User: The target is a ricin B lectin domain-containing protein from Orbiliaceae, possibly a single domain of it: MSLESGRYFIRSKSTHYVLGRHYVEDRSLLPKKILGLSQTAGPPHWIIEKTSDGTYRMMVQGTYTGVIGDKLYAFLLPEPAPVEWILKAHPEHGENIYSIETKSGEGWTVEDQPESQINIHPAQDAPNQLFELVETTTWD

The starting binder is a nanobody: QLQLVESGGGLVQAGGSMRLSCAASRNIDKYFLGWHRQAPGKQRELVAKIVKGFISYADSVKGRFTISRDNTKNTVYLQMNSLKVEDTAVYYCAAQRRGSKYDYWGQGTQVTVSS

Computed backbone of the complex, before any changes:
Amino acid sequence: MSLESGRYFIRSKSTHYVLGRHYVEDRSLLPKKILGLSQTAGPPHWIIEKTSDGTYRMMVQGTYTGVIGDKLYAFLLPEPAPVEWILKAHPEHGENIYSIETKSGEGWTVEDQPESQINIHPAQDAPNQLFELVETTTWD
Amino acid sequence: QLQLVESGGGLVQAGGSMRLSCAASRNIDKYFLGWHRQAPGKQRELVAKIVKGFISYADSVKGRFTISRDNTKNTVYLQMNSLKVEDTAVYYCAAQRRGSKYDYWGQGTQVTVSS
């Protein structure tokens, strides 16, 4: 079963942190870090767009995401090109539980410390590589 | 077909409190729920929403307004405290079924905050 295009909140299954950009960032156009945020009012929403190839573009606050080194970033400029993500369902861990991976088999990986940047590490279906994708309204 | 009926609006002095209610005509478990408002001459804006375990508020109402729901009564509430003149608007209850882009709206209830 594939995920539908839409608006989502993303939450780590292991830490319950919500994923997003920090609400206080510098004003540069350099790539912005994607963090595991401790729960706050007004969690960031993501726009997830299914491509014709069955991959996904993941956008937060108007910016697509990709990888620099082993870290997850949001890109404010058209370069670097954003990653087309693979979303794998994990029904053994719950409905709406996914790993989010590159085509080469690296996955989004959350650290225990809140406000840490999301890493891109080899996908091993580890608890800190599993995320709940919670569909939300188009309101906002 | 889901029907939503707001109640509890009216006139209140600035600094006062008011609670809005929204009765749904059927079970609301599979719906995302929210309150919106439209002030004179302005576009309708989201005030608060409940999506599963997540609650979101507009910045202008954070700390003053509280959204809640009672599934046994199929009712959504908006508690509004420390009201300001700029909170004057028609308040609408809204629902969106999971996996749908179709919104259900109430007819709205007027809230007027006098100075």
């Amino acid at each position: 079963m594939s995920l539908e295009s839409g608006r989502y909140f993303i939450r780590s299954k292991s830490t319950h942190y919500v994923l997003g950009r920090h609400y206080v960032e510098d004003r540069s156009l350099l790539p912005k870090k994607i963090l595991g945020l401790s729960q706050t009012a007004g969690p960031p929403h993501w726009i997830i767009e299914k491509t014709s190839d069955g991959t996904y573009r993941m956008m937060v606050q108007g910016t697509y995401t990709g990888v620099i080194g082993d870290k997850l970033y949001a890109f404010l400029l058209p370069e670097p090109a954003p990653v087309e993500w693979i979303l794998k369902a994990h029904p053994e861990h719950g409905e709406n539980i996914y790993s989010i991976e590159t085509k080469s088999g690296e996955g989004w990986t959350v650290e225990d410390q809140p406000e840490s940047q999301i890493n891109i590490h080899p996908a091993q279906d580890a608890p800190n590589q599993l995320f709940e994708l919670v569909e939300t309204t188009t309101w906002d | 077909q889901l029907q939503l009926v707001e109640s509890g609006g009216g006139l209140v002095q600035a600094g006062g409190s008011m609670r809005l209610s929204c009765a749904a005509s059927r079970n609301i478990d599979k719906y995302f729920l929210g309150w919106h408002r439209q002030a004179p001459g302005k576009q309708r804006e989201l005030v608060a929403k409940i999506v599963k375990g997540f609650i979101s508020y507009a910045d202008s109402v954070k700390g003053r307004f509280t959204i809640s729901r009672d599934n046994t009564k199929n009712t959504v509430y908006l508690q509004m405290n420390s009201l300001k003149v700029e909170d004057t608007a028609v308040y609408y209850c809204a629902a969106q079924r999971r996996g749908s882009k179709y919104d259900y709206w109430g007819q709205g209830t007027q809230v007027t905050v006098s100075s």

How does it sit on the target?

Advisor: It has no reliably predicted placement. All structures and binding effects here are computed, not measured. Numbering runs sequentially along each chain, with no antibody scheme.

User: How does F32I, in CDR1, affect the thermodynamic favourability of binding?

Advisor: It is predicted to go up. The nanobody now takes a defined position, with I32 against the target's C-terminal tail at T136, T137 and W139. A compact aliphatic side chain probably fits there better than a ring. This variant becomes the parent, on which further edits are made and judged.

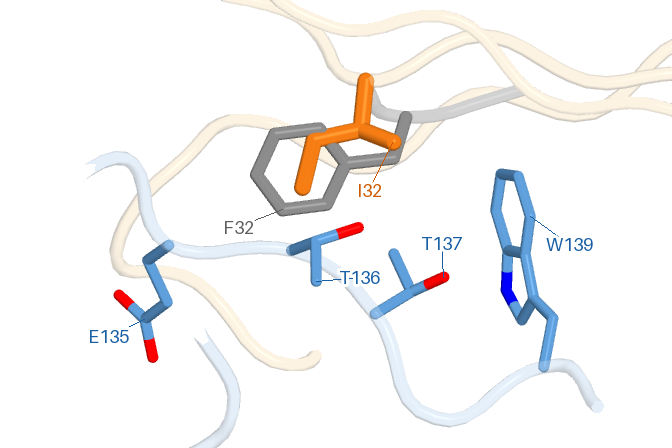
F32I is shown with the old side chain gray, the new one orange, and target E135, T136, T137 and W139 blue. Throughout, dashed lines are the polar contacts of just the one model drawn; the text follows the consensus of the predictions, so the two can differ.

User: Does F54L, in CDR2, bring stronger binding than the parent's?

Advisor: Yes, stronger binding is predicted. Leucine keeps phenylalanine's contacts with target F9, R11, P43 and V134, giving up V18. Binder K49 also no longer sits near the like-charged target R7. Better fit, less repulsion or both may explain the gain. F54L carries forward.

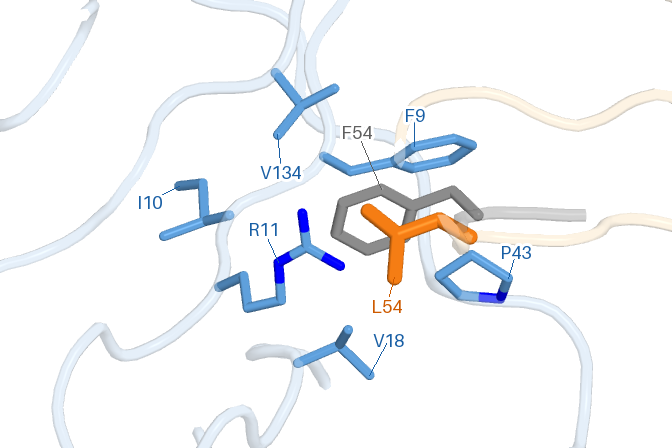
F54L is shown among target F9, R11, V18, P43 and V134.

User: Would Q96R, in CDR3, help or hurt the interaction?

Advisor: Hurt, by prediction. Glutamine rests on target T137, whereas arginine meets T138. Binder I32 loses target T136 and T137, while binder K49 loses its hydrogen bond to target H45 and approaches R7 again. The interface seems to shift unfavourably, and the parent stays.

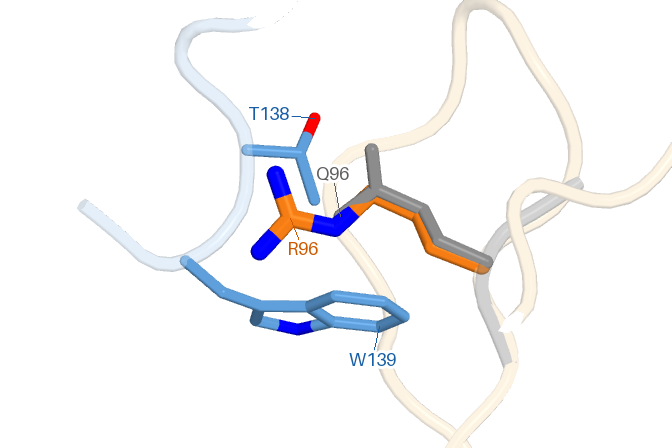
Q96R is shown near target T138 and W139, with the parent overlaid on the variant's pose.

User: Give a verdict on K49H, in CDR2: tighter, looser or the same?

Advisor: Far looser, as modelled. Lysine hydrogen-bonds to target H45, T136 and the T137 backbone, and lies against W139. With histidine, no dependable pose emerges, plausibly because the shorter ring cannot reach those partners. K49 stays.

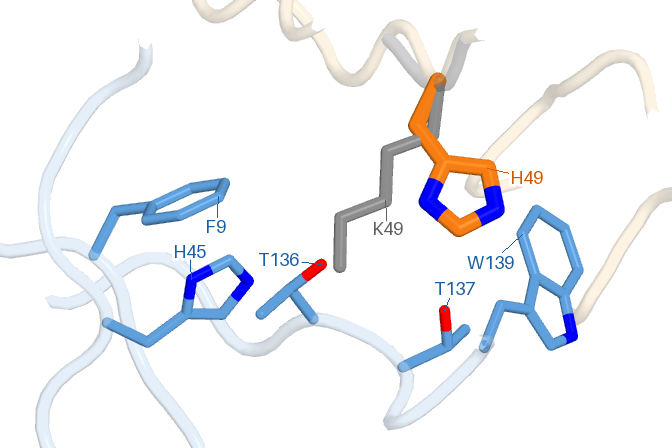
K49H is overlaid on the parent's pose beside target H45, T136, T137 and W139.

User: What does L54K do to the favourability of binding?

Advisor: It goes down sharply in the prediction. Leucine's packing against target F9, R11, P43 and V134 gives way to an uncertain placement. Lysine would put positive charge on a largely nonpolar patch beside R11, a likely penalty. The edit is dropped.

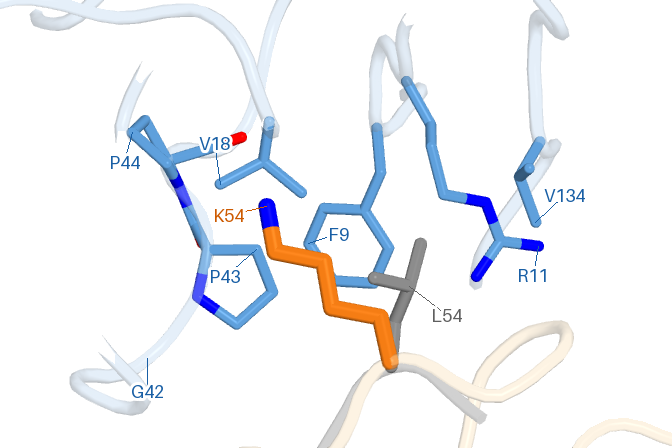
L54K is overlaid on the parent's pose among target F9, R11, P43 and V134.

User: Does I32Y bind more strongly than the parent?

Advisor: No, predicted binding weakens. Tyrosine keeps target T137 but loses T136 and W139. Binder K49's hydrogen bonds rearrange, and binder V51 leaves target V134. The ring may be too bulky here, and I32 remains.

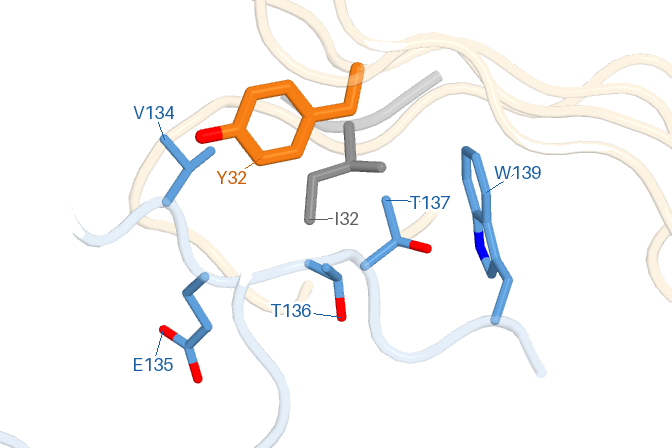
I32Y is shown beside target V134, T136, T137 and W139.

User: Would K52V, in CDR2, help or hurt?

Advisor: It is expected to hurt badly. Lysine forms a salt bridge with target E132, touches V134 and hydrogen-bonds through its backbone to R11. The variant has no convincing placement, perhaps because valine cannot supply the charge pair. K52 is kept.

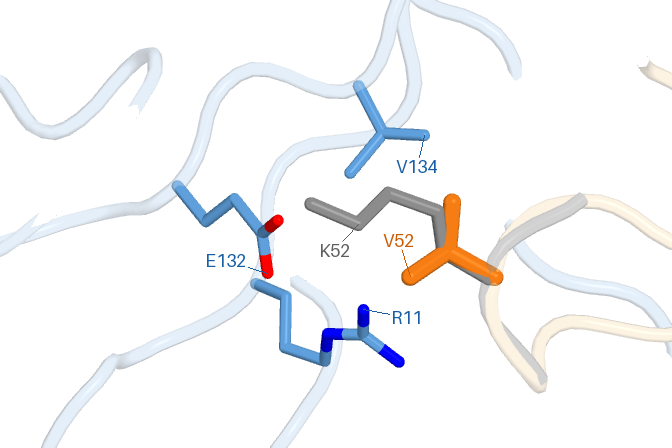
K52V is overlaid on the parent's pose near target R11, E132 and V134.

User: Is G99L/D103P, in CDR3, tighter, looser or the same?

Advisor: Much looser, by prediction. In the parent, the G99 backbone hydrogen-bonds to target E135, while D103 touches and hydrogen-bonds to target W139. The variant finds no clear pose. Proline cannot make aspartate's side-chain bonds, and either edit could distort the loop, so the blame cannot be assigned. Neither is kept.

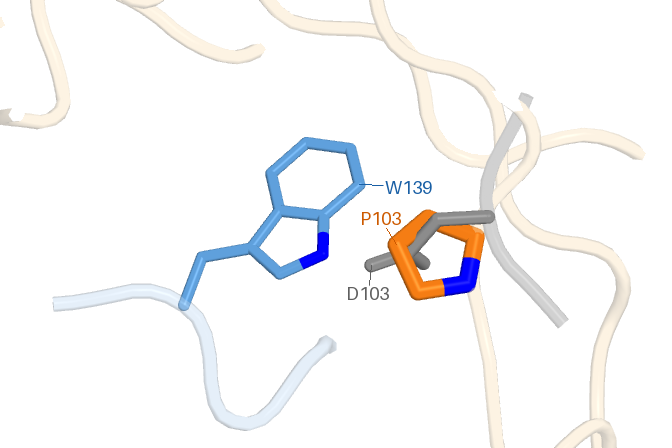
D103P is shown beside target W139.

User: How does G53D, in CDR2, affect the favourability of binding?

Advisor: It goes up in the model. Glycine only grazes target R11, whereas aspartate forms a salt bridge with it, the likely source of the gain. Binder K52 loses its backbone bond to R11, but binder K49 adds a hydrogen bond to target T137 and a salt bridge to D140. G53D joins the parent.

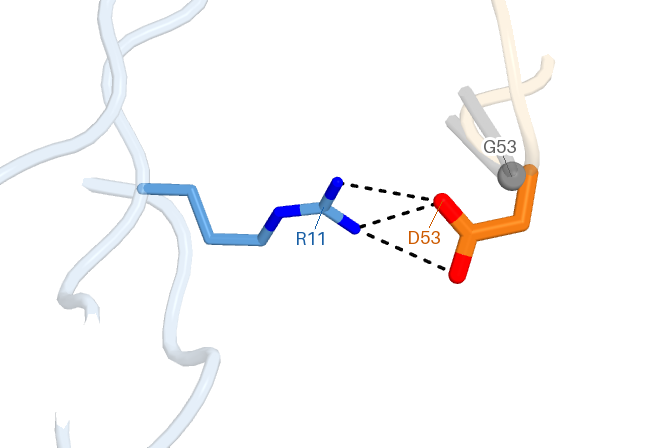
G53D is shown beside target R11.

User: Does I32Y strengthen binding in this new parent?

Advisor: No, modelled binding weakens again. Tyrosine touches target T136 and T137 and adds a hydrogen bond to the E135 backbone, but loses W139. Both tyrosine variants give up that contact, suggesting that it matters, even though binder Q96 picks up W139 each time. I32 stays.

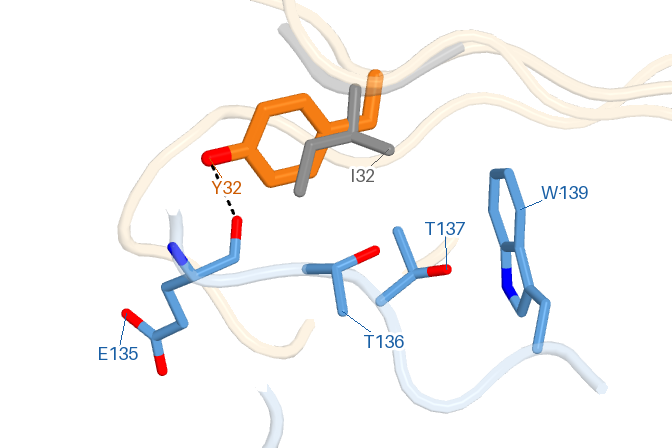
I32Y is shown with target E135, T136, T137 and W139.

User: Would R98Q, in CDR3, help or hurt?

Advisor: Neither, really, in the prediction. Arginine has no consistent partner on the target. Glutamine gains a hydrogen bond to the target's E135 backbone while binder K49 loses one to target T137, so the changes may cancel. The parent is unchanged.

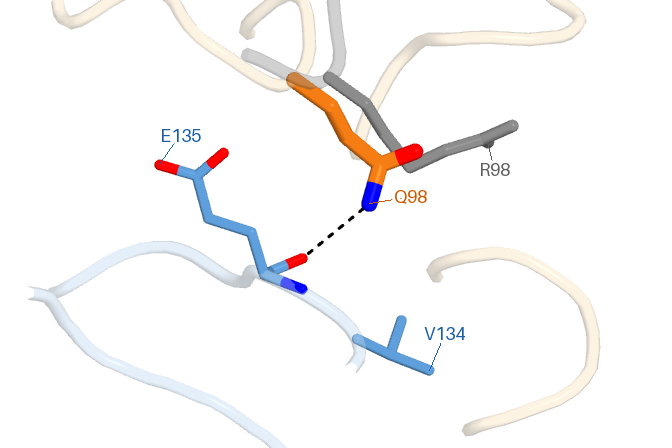
R98Q is shown near target V134 and E135.

User: What is the verdict on L54H: tighter, looser or the same?

Advisor: Far looser, as computed. The nanobody can no longer be placed with confidence. A polar, rigid ring probably substitutes poorly for leucine against target F9, R11, P43 and V134. L54 remains.

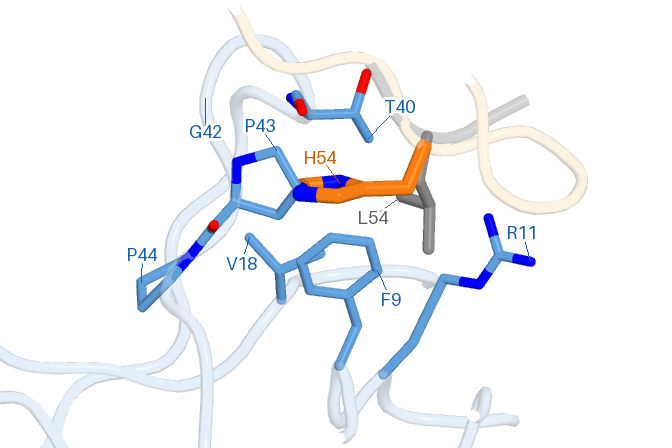
L54H is overlaid on the parent's pose among target F9, R11, V18 and P43.

User: How is the favourability of binding affected by K52R/S56W, both in CDR2?

Advisor: It is predicted to be about the same. Arginine preserves the salt bridge to target E132 but sits near the positive R11. Tryptophan rests on target H45, which serine only brushes. Binder K49 meanwhile gains contact with target F9 but loses a T137 hydrogen bond and the D140 salt bridge. Gains and losses may balance, and neither edit is adopted.

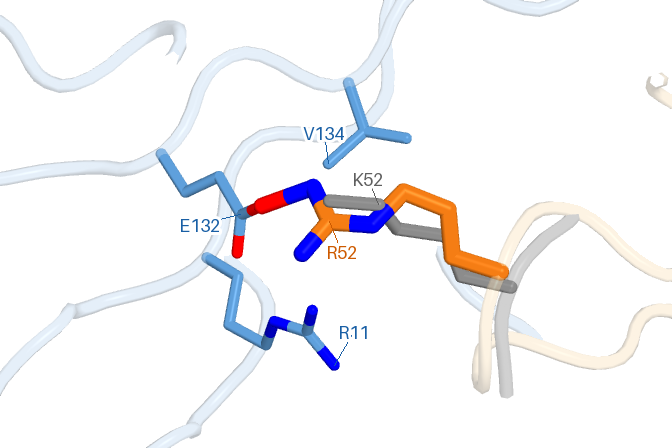
K52R is shown with target R11, E132 and V134.

User: Does S56T/Q96R bring stronger binding than the parent's?

Advisor: Yes, stronger binding is expected. Threonine, like serine, only skims target F9, P43 and H45. R96 keeps glutamine's contact with target T137 and adds a hydrogen bond to it, while binder K49 loses one. Q96R alone hurts predicted binding in an earlier parent lacking D53, so context seems to matter, and neither edit can take sole credit. Both carry forward.

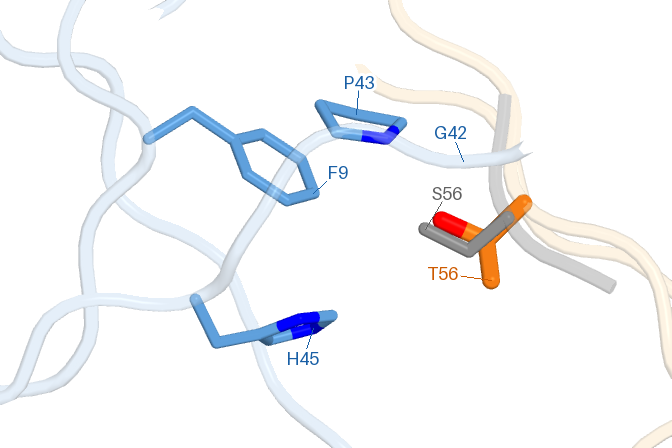
S56T is shown near target F9, G42, P43 and H45.

User: Would L54I help or hurt?

Advisor: Hurt, and greatly, by prediction. Isoleucine still meets target F9, R11 and P43 but loses V134, and binder K49 loses its bond to target H45. Branching nearer the backbone may spoil the fit, though these modest changes do not fully explain so large a drop. L54 stays.

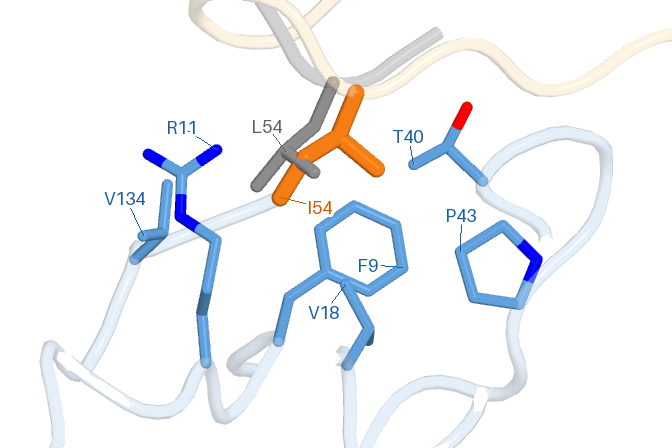
L54I is shown among target F9, R11, P43 and V134.

User: Give a verdict on K49W: tighter, looser or the same?

Advisor: Much looser in the model. No trustworthy pose remains. Tryptophan, like histidine, probably cannot reproduce the bonds that lysine's flexible, charged tip makes with target H45, T136 and the T137 backbone. The parent keeps K49.

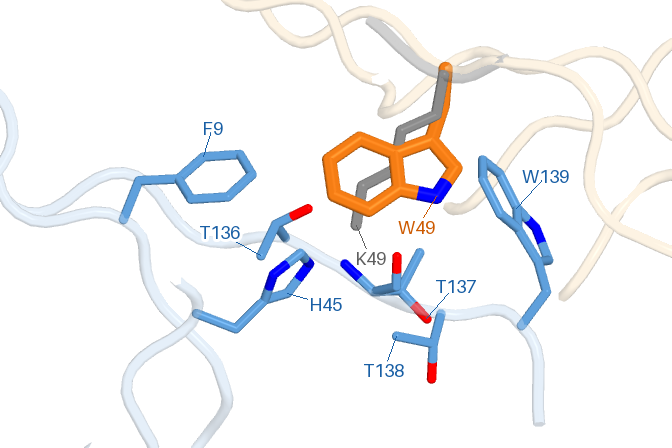
K49W is overlaid on the parent's pose beside target H45, T136, T137 and W139.

User: Which design is best overall, and what does this target want?

Advisor: The best carries F32I/G53D/F54L/S56T/Q96R and is predicted to bind far better than the start, with a confidently modelled interface: QLQLVESGGGLVQAGGSMRLSCAASRNIDKYILGWHRQAPGKQRELVAKIVKDLITYADSVKGRFTISRDNTKNTVYLQMNSLKVEDTAVYYCAARRRGSKYDYWGQGTQVTVSS

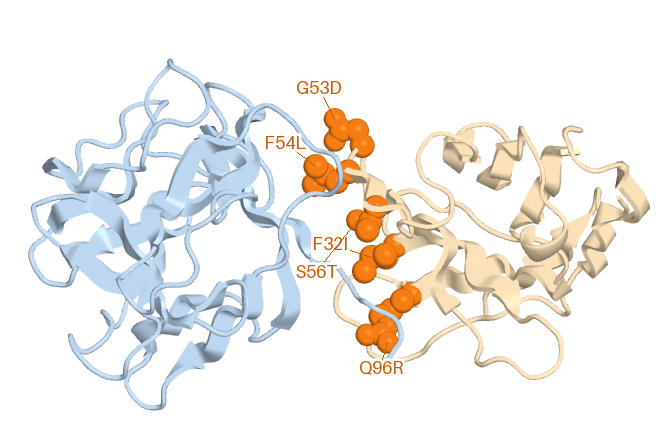
The whole complex is shown with the target pale blue, the binder pale orange and side chains that differ from the start as orange spheres.

The predictions favour a binder that grips the target's tail and covers the neighbouring strands. At the tail, they favour compact, aliphatic I32 and long, hydrogen-bonding K49. Both touch target W139, as do binder H36, L46, A94, D103 and W105. Binder R96, favoured together with T56, bonds to target T137, and the binder's G99 backbone bonds to target E135.

On the strands, they favour binder V51 and L54 against target F9 and V134, a negative side chain at binder position 53 for target R11, and a positive one at 52 for target E132. Binder position 98 appears more tolerant.

They disfavour aromatic rings at binder positions 32 and 49, valine at 52, the G99L/D103P pair, and every alternative to leucine tried at 54, even isoleucine.